The starting design is a nanobody that lies along a helical surface of tubulin-specific chaperone A from Acroporidae, touching it with all three CDR loops and part of its framework.

Target sequence: MASASDPKRQLHIKTGVLKRLSKEKVMYEKEVVDQSAKIDKMKAENKDEHDIKKQIEVLEESKIMIPDCKRRIKAAYNDLQTLVASTEADCADLVEFKNAKELLEKTVLED

Starting nanobody: QWQLVESGGGLVQAGGSLRLSCTASGFSFPILEEGWYRQTAGNEREWVAFIIKRGGIDYADSVKGRFTISRDNAKNTVYLQMNSLKPEDTAVYYCAAEAYSESPPGTFVEYWGQGTPVTVSS

Structure prediction before any mutation:
């Protein structure tokens, strides 16, 4: 059983989950932009058709990760928000609480 | 059948270094992301680092500047170089991989290794 009696550690971990997912989404968004540009360049340079198809498959793999990141971000946001609410009375002075609250304020949920 | 096999854990003095390895085999779908997590007794797993298929990398704040993730595609192996180790880095370190699932479409499945223990003594 995870030690639910240590809200400091829970705040730290769940903040980390939301941070990770947010970083992953940004990384995949960048990969989609970069890979799209790479494919356009390959087409302009008349690169091998099979090589272009392989790169399109890579692009599609990155594209499918973005909706999944959005779903997991929403879940992690709600989970952290619940923890912040339940720990406010006892943990408001902890740096871990302040970090979690700041992250919630900075995070914009997308559809 | 799929496998994720971690190695490289052990006992090390504070300030020391270790390199963890995770070798993947037997996956039916391409791996899209790999990462390292760590777990101390009584706690949930804490994310440490990830690397996506195209090479994008990021780290948890607590390990930035000390840990480096890298991948050797020819060996299907992901590494975590851990430098300037501290006693608080003591944990079981897990390799994780995420691969696309066709059922349902638009999701992916997380795969976990068995873990490799790391102990950093003061």
């Amino acid at each position: 059983m995870a030690s639910a009696s240590d809200p400091k550690r829970q705040l730290h971990i769940k903040t980390g989950v939301l941070k990770r997912l947010s970083k992953e989404k940004v990384m995949y968004e960048k990969e989609v932009v970069d890979q799209s540009a790479k494919i356009d360049k390959m087409k302009a340079e008349n690169k091998d058709e099979h090589d272009i198809k392989k790169q399109i498959e890579v692009l599609e793999e990155s594209k499918i990760m973005i909706p999944d990141c959005k779903r997991r971000i929403k879940a992690a946001y709600n989970d952290l928000q619940t923890l912040v609410a339940s720990t406010e009375a006892d943990c408001a002075d902890l740096v871990e609480f302040k970090n979690a609250k700041e992250l919630l304020e900075k995070t914009v949920l997308e559809d | 059948q799929w496998q994720l096999v971690e190695s490289g854990g052990g006992l090390v003095q504070a300030g020391g270094s270790l390199r963890l390895s995770c070798t993947a085999s037997g996956f039916s779908f391409p791996i899209l992301e790999e990462g390292w997590y760590r777990q101390t007794a009584g706690n949930e797993r804490e994310w440490v680092a990830f690397i996506i298929k195209r090479g994008g990398i990021d780290y948890a704040d607590s390990v930035k500047g000390r840990f480096t993730i890298s991948r050797d595609n020819a060996k299907n192996t992901v590494y975590l170089q851990m430098n300037s180790l501290k006693p608080e880095d003591t944990a079981v370190y897990y390799c994780a991989a995420e691969a696309y699932s066709e059922s349902p479409p638009g999701t992916f499945v997380e795969y976990w290794g068995q873990g490799t223990p790391v102990t950093v003594s003061s």

Numbering runs sequentially along each chain, not by an antibody scheme. The nanobody's F50 and I52 cover the target's surface around M27, while CDR1 reaches the target's Y28 and M65. CDR3 meets the target from I64 to R72, and the framework meets it from R9 to K23.

All structures and outcomes here are computed rather than measured, with each mutation judged by how a model rates the predicted interface. Each candidate is made from the template, meaning the best design so far.

Problem: In CDR2, Y59 makes a backbone hydrogen bond to the target's K23. In CDR3, F108 rests on the target's M65, D68 and R72. What do Y59E and F108H do together?

Solution: The pair is predicted to be neutral, so the template stays. E59 only grazes K23, while H108 keeps contact with M65 and hydrogen bonds to D68 and R72. A loss and a gain may be cancelling.

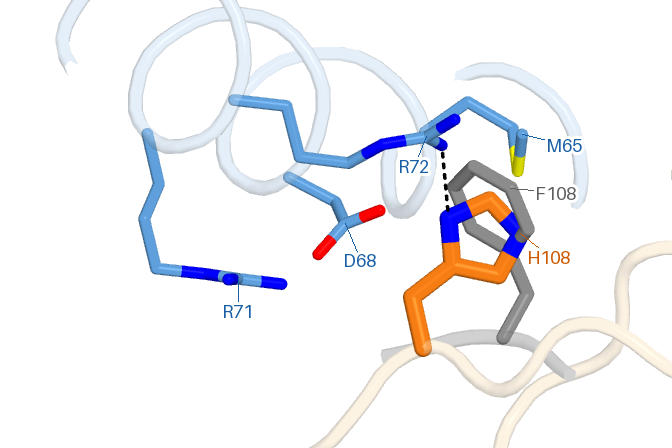
F108H, with the old side chain in gray, the new one in orange and the target's M65, D68, R71 and R72 in blue. Dashes in these pictures mark polar contacts in a single prediction; the description keeps to bonds found in a majority of the models.

Problem: What if F108L replaces the ring lying on the target's M65, D68 and R72 with a smaller, branched side chain?

Solution: This is predicted to be harmless, and it is not kept. Leucine just brushes M65 and R72, which suggests that the ring's fuller contact is dispensable.

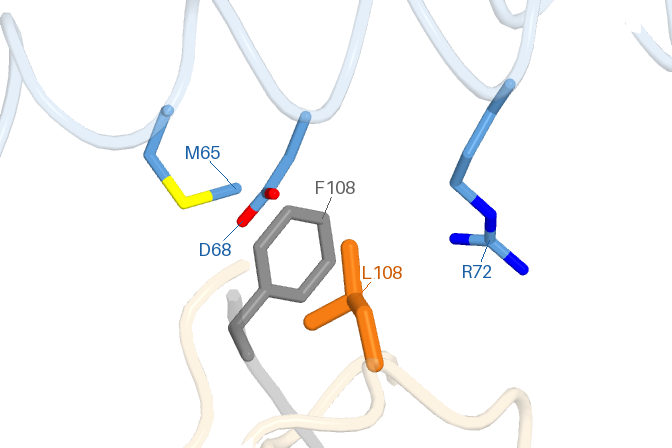
F108L beside the target's M65, D68 and R72.

Problem: CDR1's L32 lies against the target's E61 and M65 and makes a backbone hydrogen bond to Y28. CDR2's I52 touches the target's M27, Y28 and E31. How does L32N with I52Y fare?

Solution: The combination is predicted to be severely harmful and is dropped. The nanobody can no longer be placed reliably. A polar asparagine beside methionine, an oversized tyrosine, or both could be responsible.

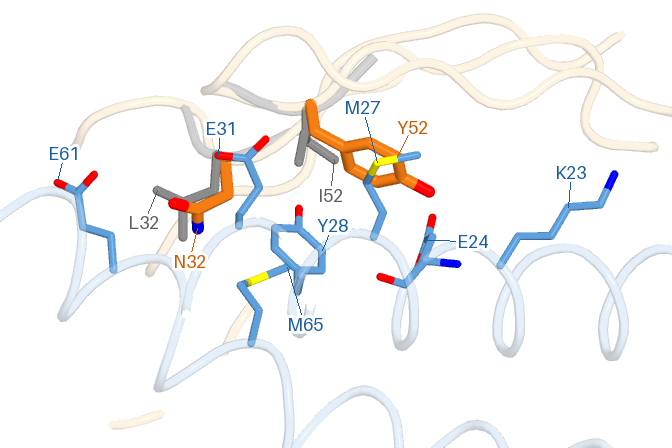
L32N and I52Y overlaid on the template's pose, near the target's M27, Y28, E31, E61 and M65.

Problem: CDR2's F50 covers the target's K23, E24 and M27. What happens with F50R?

Solution: A strongly deleterious effect is predicted, with no dependable pose, so F50 stays. Arginine could in principle pair with E24, but it probably sacrifices nonpolar packing and brings positive charge near the target's R20 and K23.

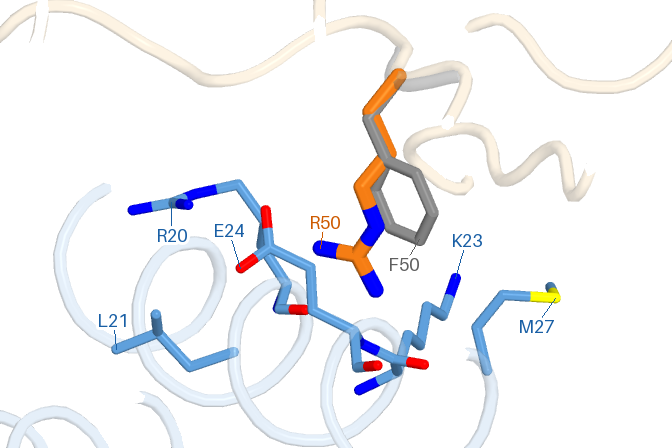
F50R overlaid on the template's pose, among the target's R20, K23, E24 and M27.

Problem: F108D puts a carboxylate where the nanobody's ring meets the target's M65, D68 and R72. What follows?

Solution: It is predicted to be very harmful, leaves the pose uncertain and is discarded. Since histidine and leucine are tolerated here, the likely trouble is a negative charge next to D68 and the nonpolar M65.

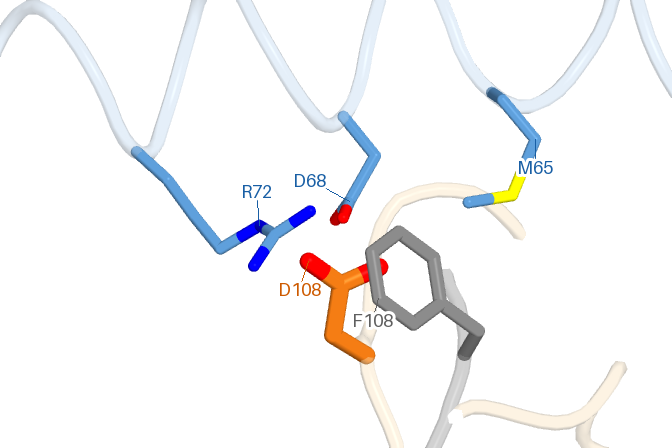
F108D overlaid on the template's pose, by the target's M65, D68 and R72.

Problem: CDR3's E98 forms a salt bridge with the target's R72 but sits near its negative E24. The nanobody's S103 makes no lasting target contact. What comes of E98R with S103P?

Solution: Together they are predicted to be beneficial, and both enter the template. R98 pairs with the target's D68 and lies against R72 despite their shared charge, while the nanobody's E33 picks up a salt bridge to R72. Some packing by the nanobody's E33, Y37 and F50 is lost. The new charge pairing may explain the gain, though P103, still without steady contact, could contribute by stiffening the loop.

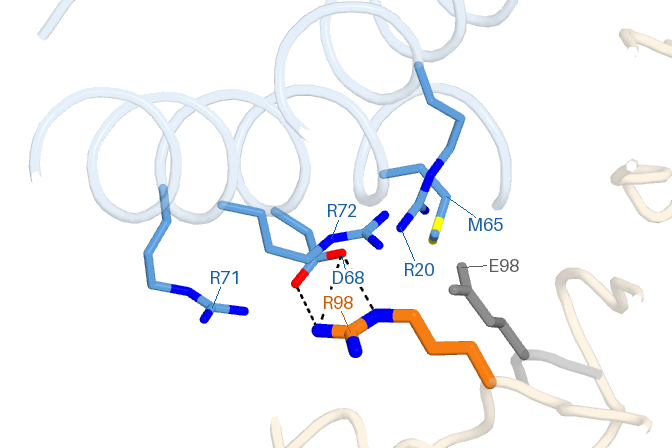
E98R among the target's R20, M65, D68, R71 and R72.

Problem: In CDR2, K53 forms a salt bridge with the target's E61, and G56 hardly reaches the target's M27. How do K53R and G56L perform?

Solution: This candidate is predicted to be deleterious and is set aside. R53 keeps the bridge and L56 settles on M27, but the framework's Y37 and E46 lose hydrogen bonds to the target's R20 and H12. The nanobody may have shifted in response to either mutation.

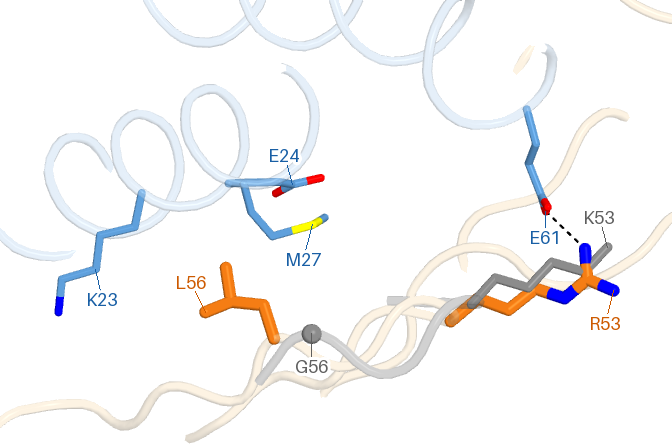
K53R and G56L with the target's K23, E24, M27 and E61.

Problem: The nanobody's L32 contacts the target's E61 and M65, and its I52 contacts M27, Y28 and E31. What about L32A with I52P?

Solution: The pair is predicted to be harmful, and neither is kept. A32 retains only M65 and P52 only M27. Nearby, the nanobody's R54 leaves the target's E31 and Q35 for E61. Thinner packing or a loop reshaped by proline could account for the result.

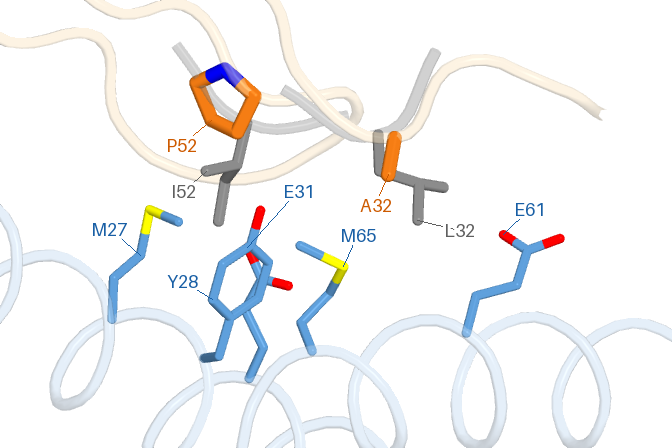
L32A and I52P facing the target's M27, Y28, E31, E61 and M65.

Problem: What does G56L do alone, where the nanobody's glycine skims the target's M27?

Solution: It is predicted to be deleterious, so glycine stays. Leucine gains contact with M27, but the nanobody's R54 loses its hydrogen bond to the target's Q35. The loop may depend on glycine's small size or backbone freedom.

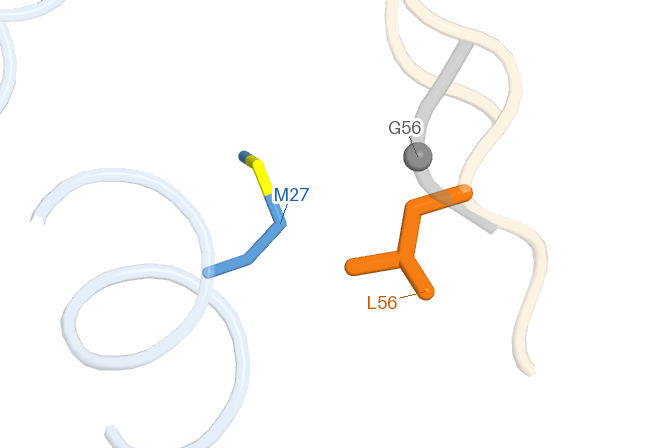
G56L next to the target's M27.

Problem: With R98 and P103 in the template, the nanobody's F108 rests on the target's M65 and D68. What does F108L do in this setting?

Solution: Here it is predicted to be helpful, and it joins the template. Leucine touches the same residues, so the contacts do not explain the gain. The same mutation was neutral earlier, which suggests that its value depends on the rest of CDR3.

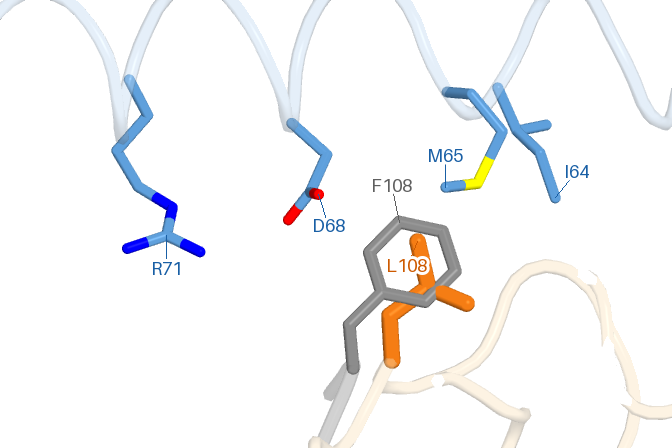
F108L against the target's I64, M65, D68 and R71.

Problem: The nanobody's F50 now touches the target's R20, K23, E24 and M27, while its R98 pairs with D68 and leans on R72. How do F50Y and R98Q fare together?

Solution: They are predicted to be highly deleterious and are rejected. No trustworthy pose emerges. Burying a hydroxyl, losing the salt bridge, or both could be the cause.

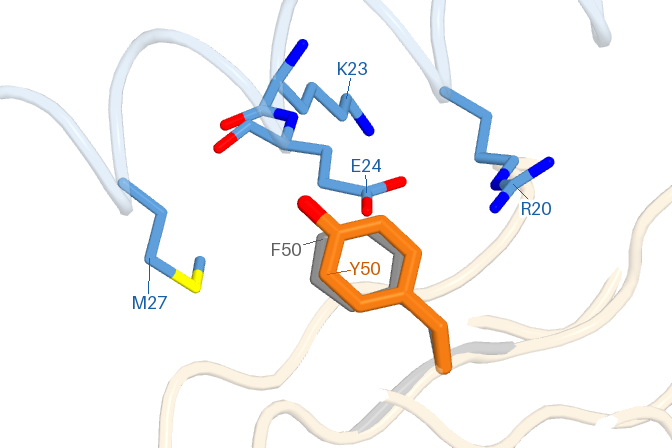
F50Y overlaid on the template's pose, near the target's R20, K23, E24 and M27.

Problem: The nanobody's R98 pairs with the target's D68 but lies near the positive R71 and R72. What does reversing its charge with R98D do?

Solution: The reversal is predicted to be harmful, and R98 remains. Aspartate bridges to R72 instead, and the framework's E46 loses contact with the target's I13. Pairing with D68 seems the more useful role for this position.

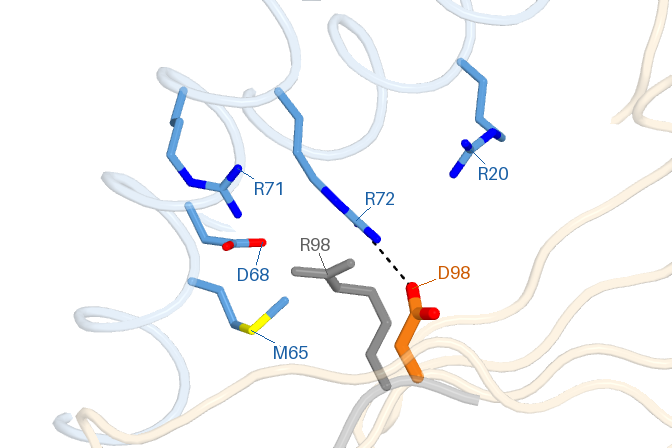
R98D among the target's R20, M65, D68, R71 and R72.

Problem: The nanobody's L32 currently lies on the target's I64 and M65. What is the effect of L32A alone?

Solution: The prediction is neutral, and the template is unchanged. Alanine still touches M65, and the nanobody's P105 takes up contact with I64. This points toward I52P as the trouble in the earlier pairing, although the template has changed since.

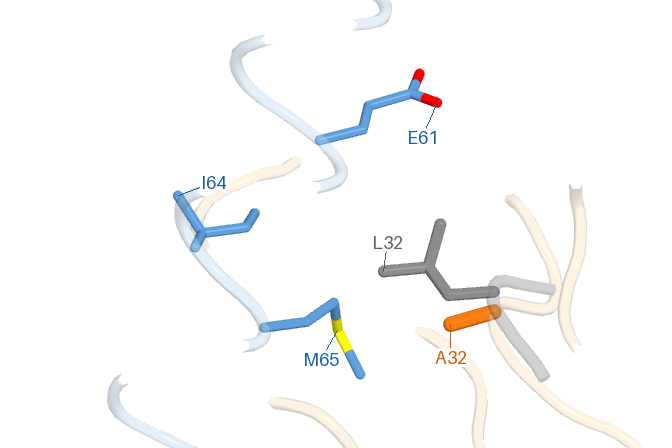
L32A beside the target's E61, I64 and M65.

Problem: CDR2's R54 lies across the target's E31 and V58. What happens when R54L removes its charge?

Solution: The swap is predicted to be harmless, though it is not adopted. Leucine keeps both contacts, so the charge appears unnecessary here.

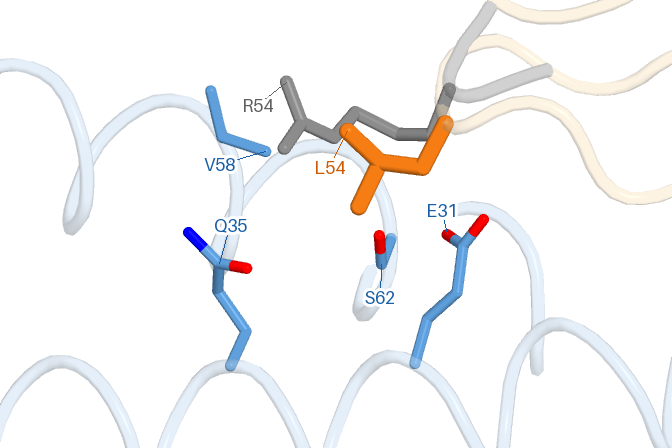
R54L with the target's E31, Q35, V58 and S62.

Problem: R98F puts a ring in place of the nanobody arginine that bridges to the target's D68 and touches R72. How does it do?

Solution: A deleterious effect is predicted, so arginine is retained. Phenylalanine lies against the target's M65 and D68, but that packing apparently cannot replace the salt bridge.

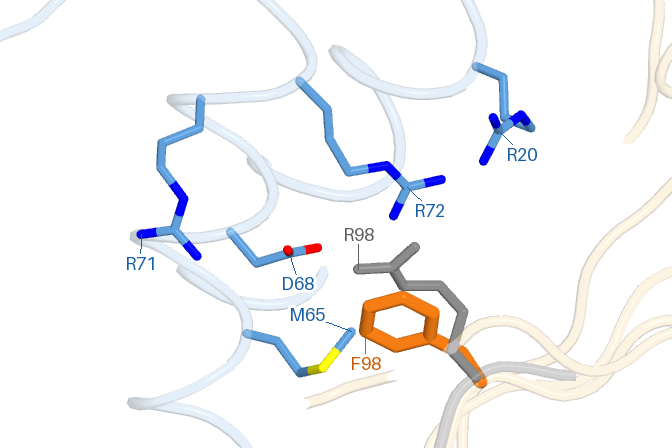
R98F near the target's R20, M65, D68, R71 and R72.

Problem: CDR2's I57 has only glancing contact with the target's M27. Does the much larger side chain of I57W change anything?

Solution: It is predicted to be neutral and is not carried forward. Tryptophan also scarcely meets M27, suggesting that this position lies at the interface's edge.

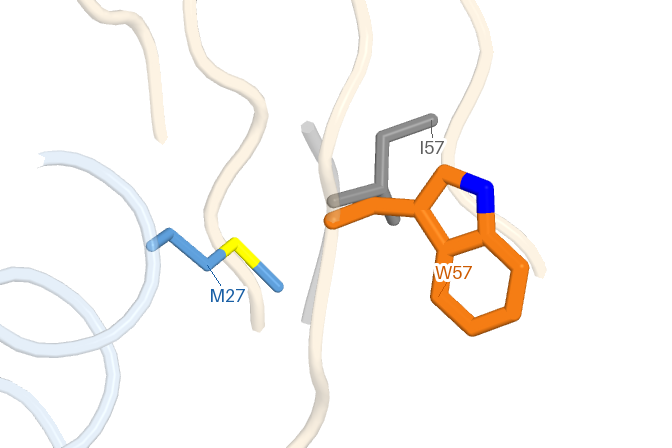
I57W and the target's M27.

Problem: CDR1's E33 now forms a salt bridge with the target's R20 and a hydrogen bond with Y28, close to the negative E24. What does E33N do?

Solution: This mutation is predicted to be beneficial and becomes part of the template. Asparagine hydrogen bonds to R20, E24 and Y28. The nanobody's R98 also gains a salt bridge to E24, and its L32 regains the backbone bond to Y28. The neutral amide probably relieves repulsion, turning E24 into a partner.

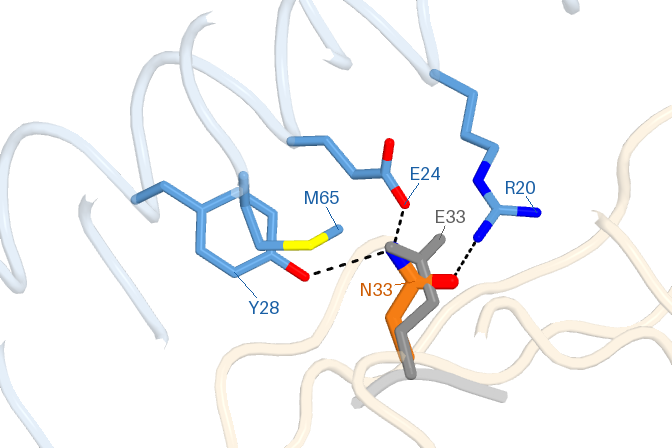
E33N among the target's R20, E24, Y28 and M65.

Problem: The nanobody's I52 sits on the target's M27 and Y28. What results from I52F?

Solution: It is predicted to be very harmful, so isoleucine stays. The ring also reaches the target's E24 and E31, but the nanobody's N33 and F50 lose contacts with R20, and its E46 loses packing against H12. The extra bulk may lever neighbouring residues out of place.

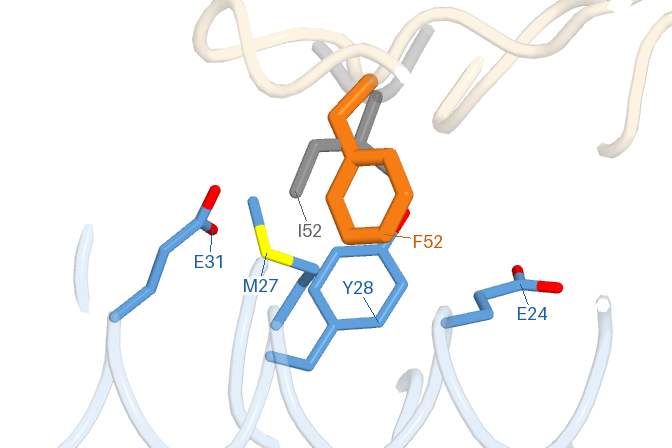
I52F against the target's E24, M27, Y28 and E31.

Problem: CDR3's Y100 leans on the target's I64. How does Y100N fare?

Solution: The change is predicted to be harmless, and the template stands. Asparagine hardly reaches I64, but the nanobody's L108 now touches it, perhaps compensating.

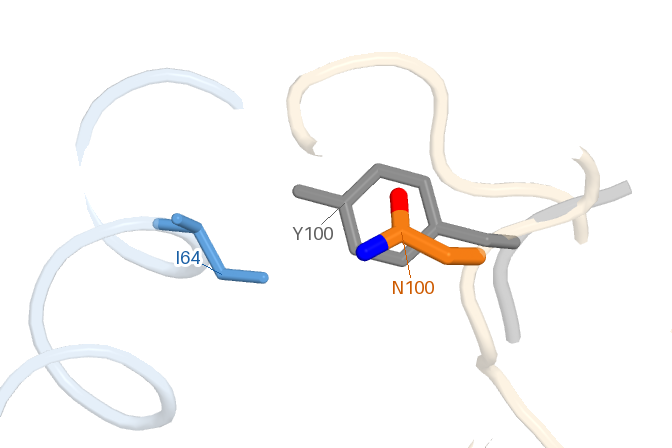
Y100N beside the target's I64.

The best design overall carries E33N, E98R, S103P and F108L. Its interface is modelled with confidence and is predicted to be far better than that of the start.

Final nanobody: QWQLVESGGGLVQAGGSLRLSCTASGFSFPILNEGWYRQTAGNEREWVAFIIKRGGIDYADSVKGRFTISRDNAKNTVYLQMNSLKPEDTAVYYCAARAYSEPPPGTLVEYWGQGTPVTVSS

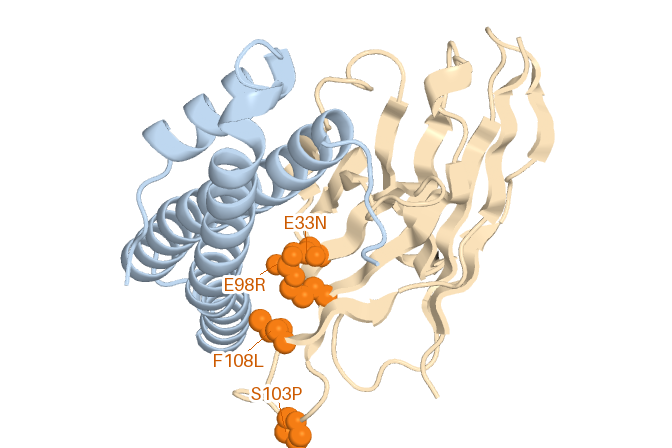
The final complex, with the target in pale blue, the nanobody in pale orange and the mutated side chains as orange spheres.

Against this target, the predictions favor a binder that accommodates closely mixed charges. At nanobody position 33, they prefer a neutral amide that can hydrogen bond to the target's R20, E24 and Y28. At 98, they prefer arginine, which reaches the target's E24 and D68, over an acid or an aromatic ring. With R98 and P103 present, leucine at 108 suits the target's surface at M65 and D68.

In CDR2, the predictions favor keeping phenylalanine at 50, isoleucine at 52 and glycine at 56 around the target's M27. The framework's Y37, E46 and W47 also contact the target, though their importance is untested. Positions 32, 54, 57 and 100 each tolerate the single mutation tried there. The changes to avoid are a positive charge at 50, a negative charge at 108, an aromatic ring or probably proline at 52, and bulk at 56, even where the larger side chain touches more of the target.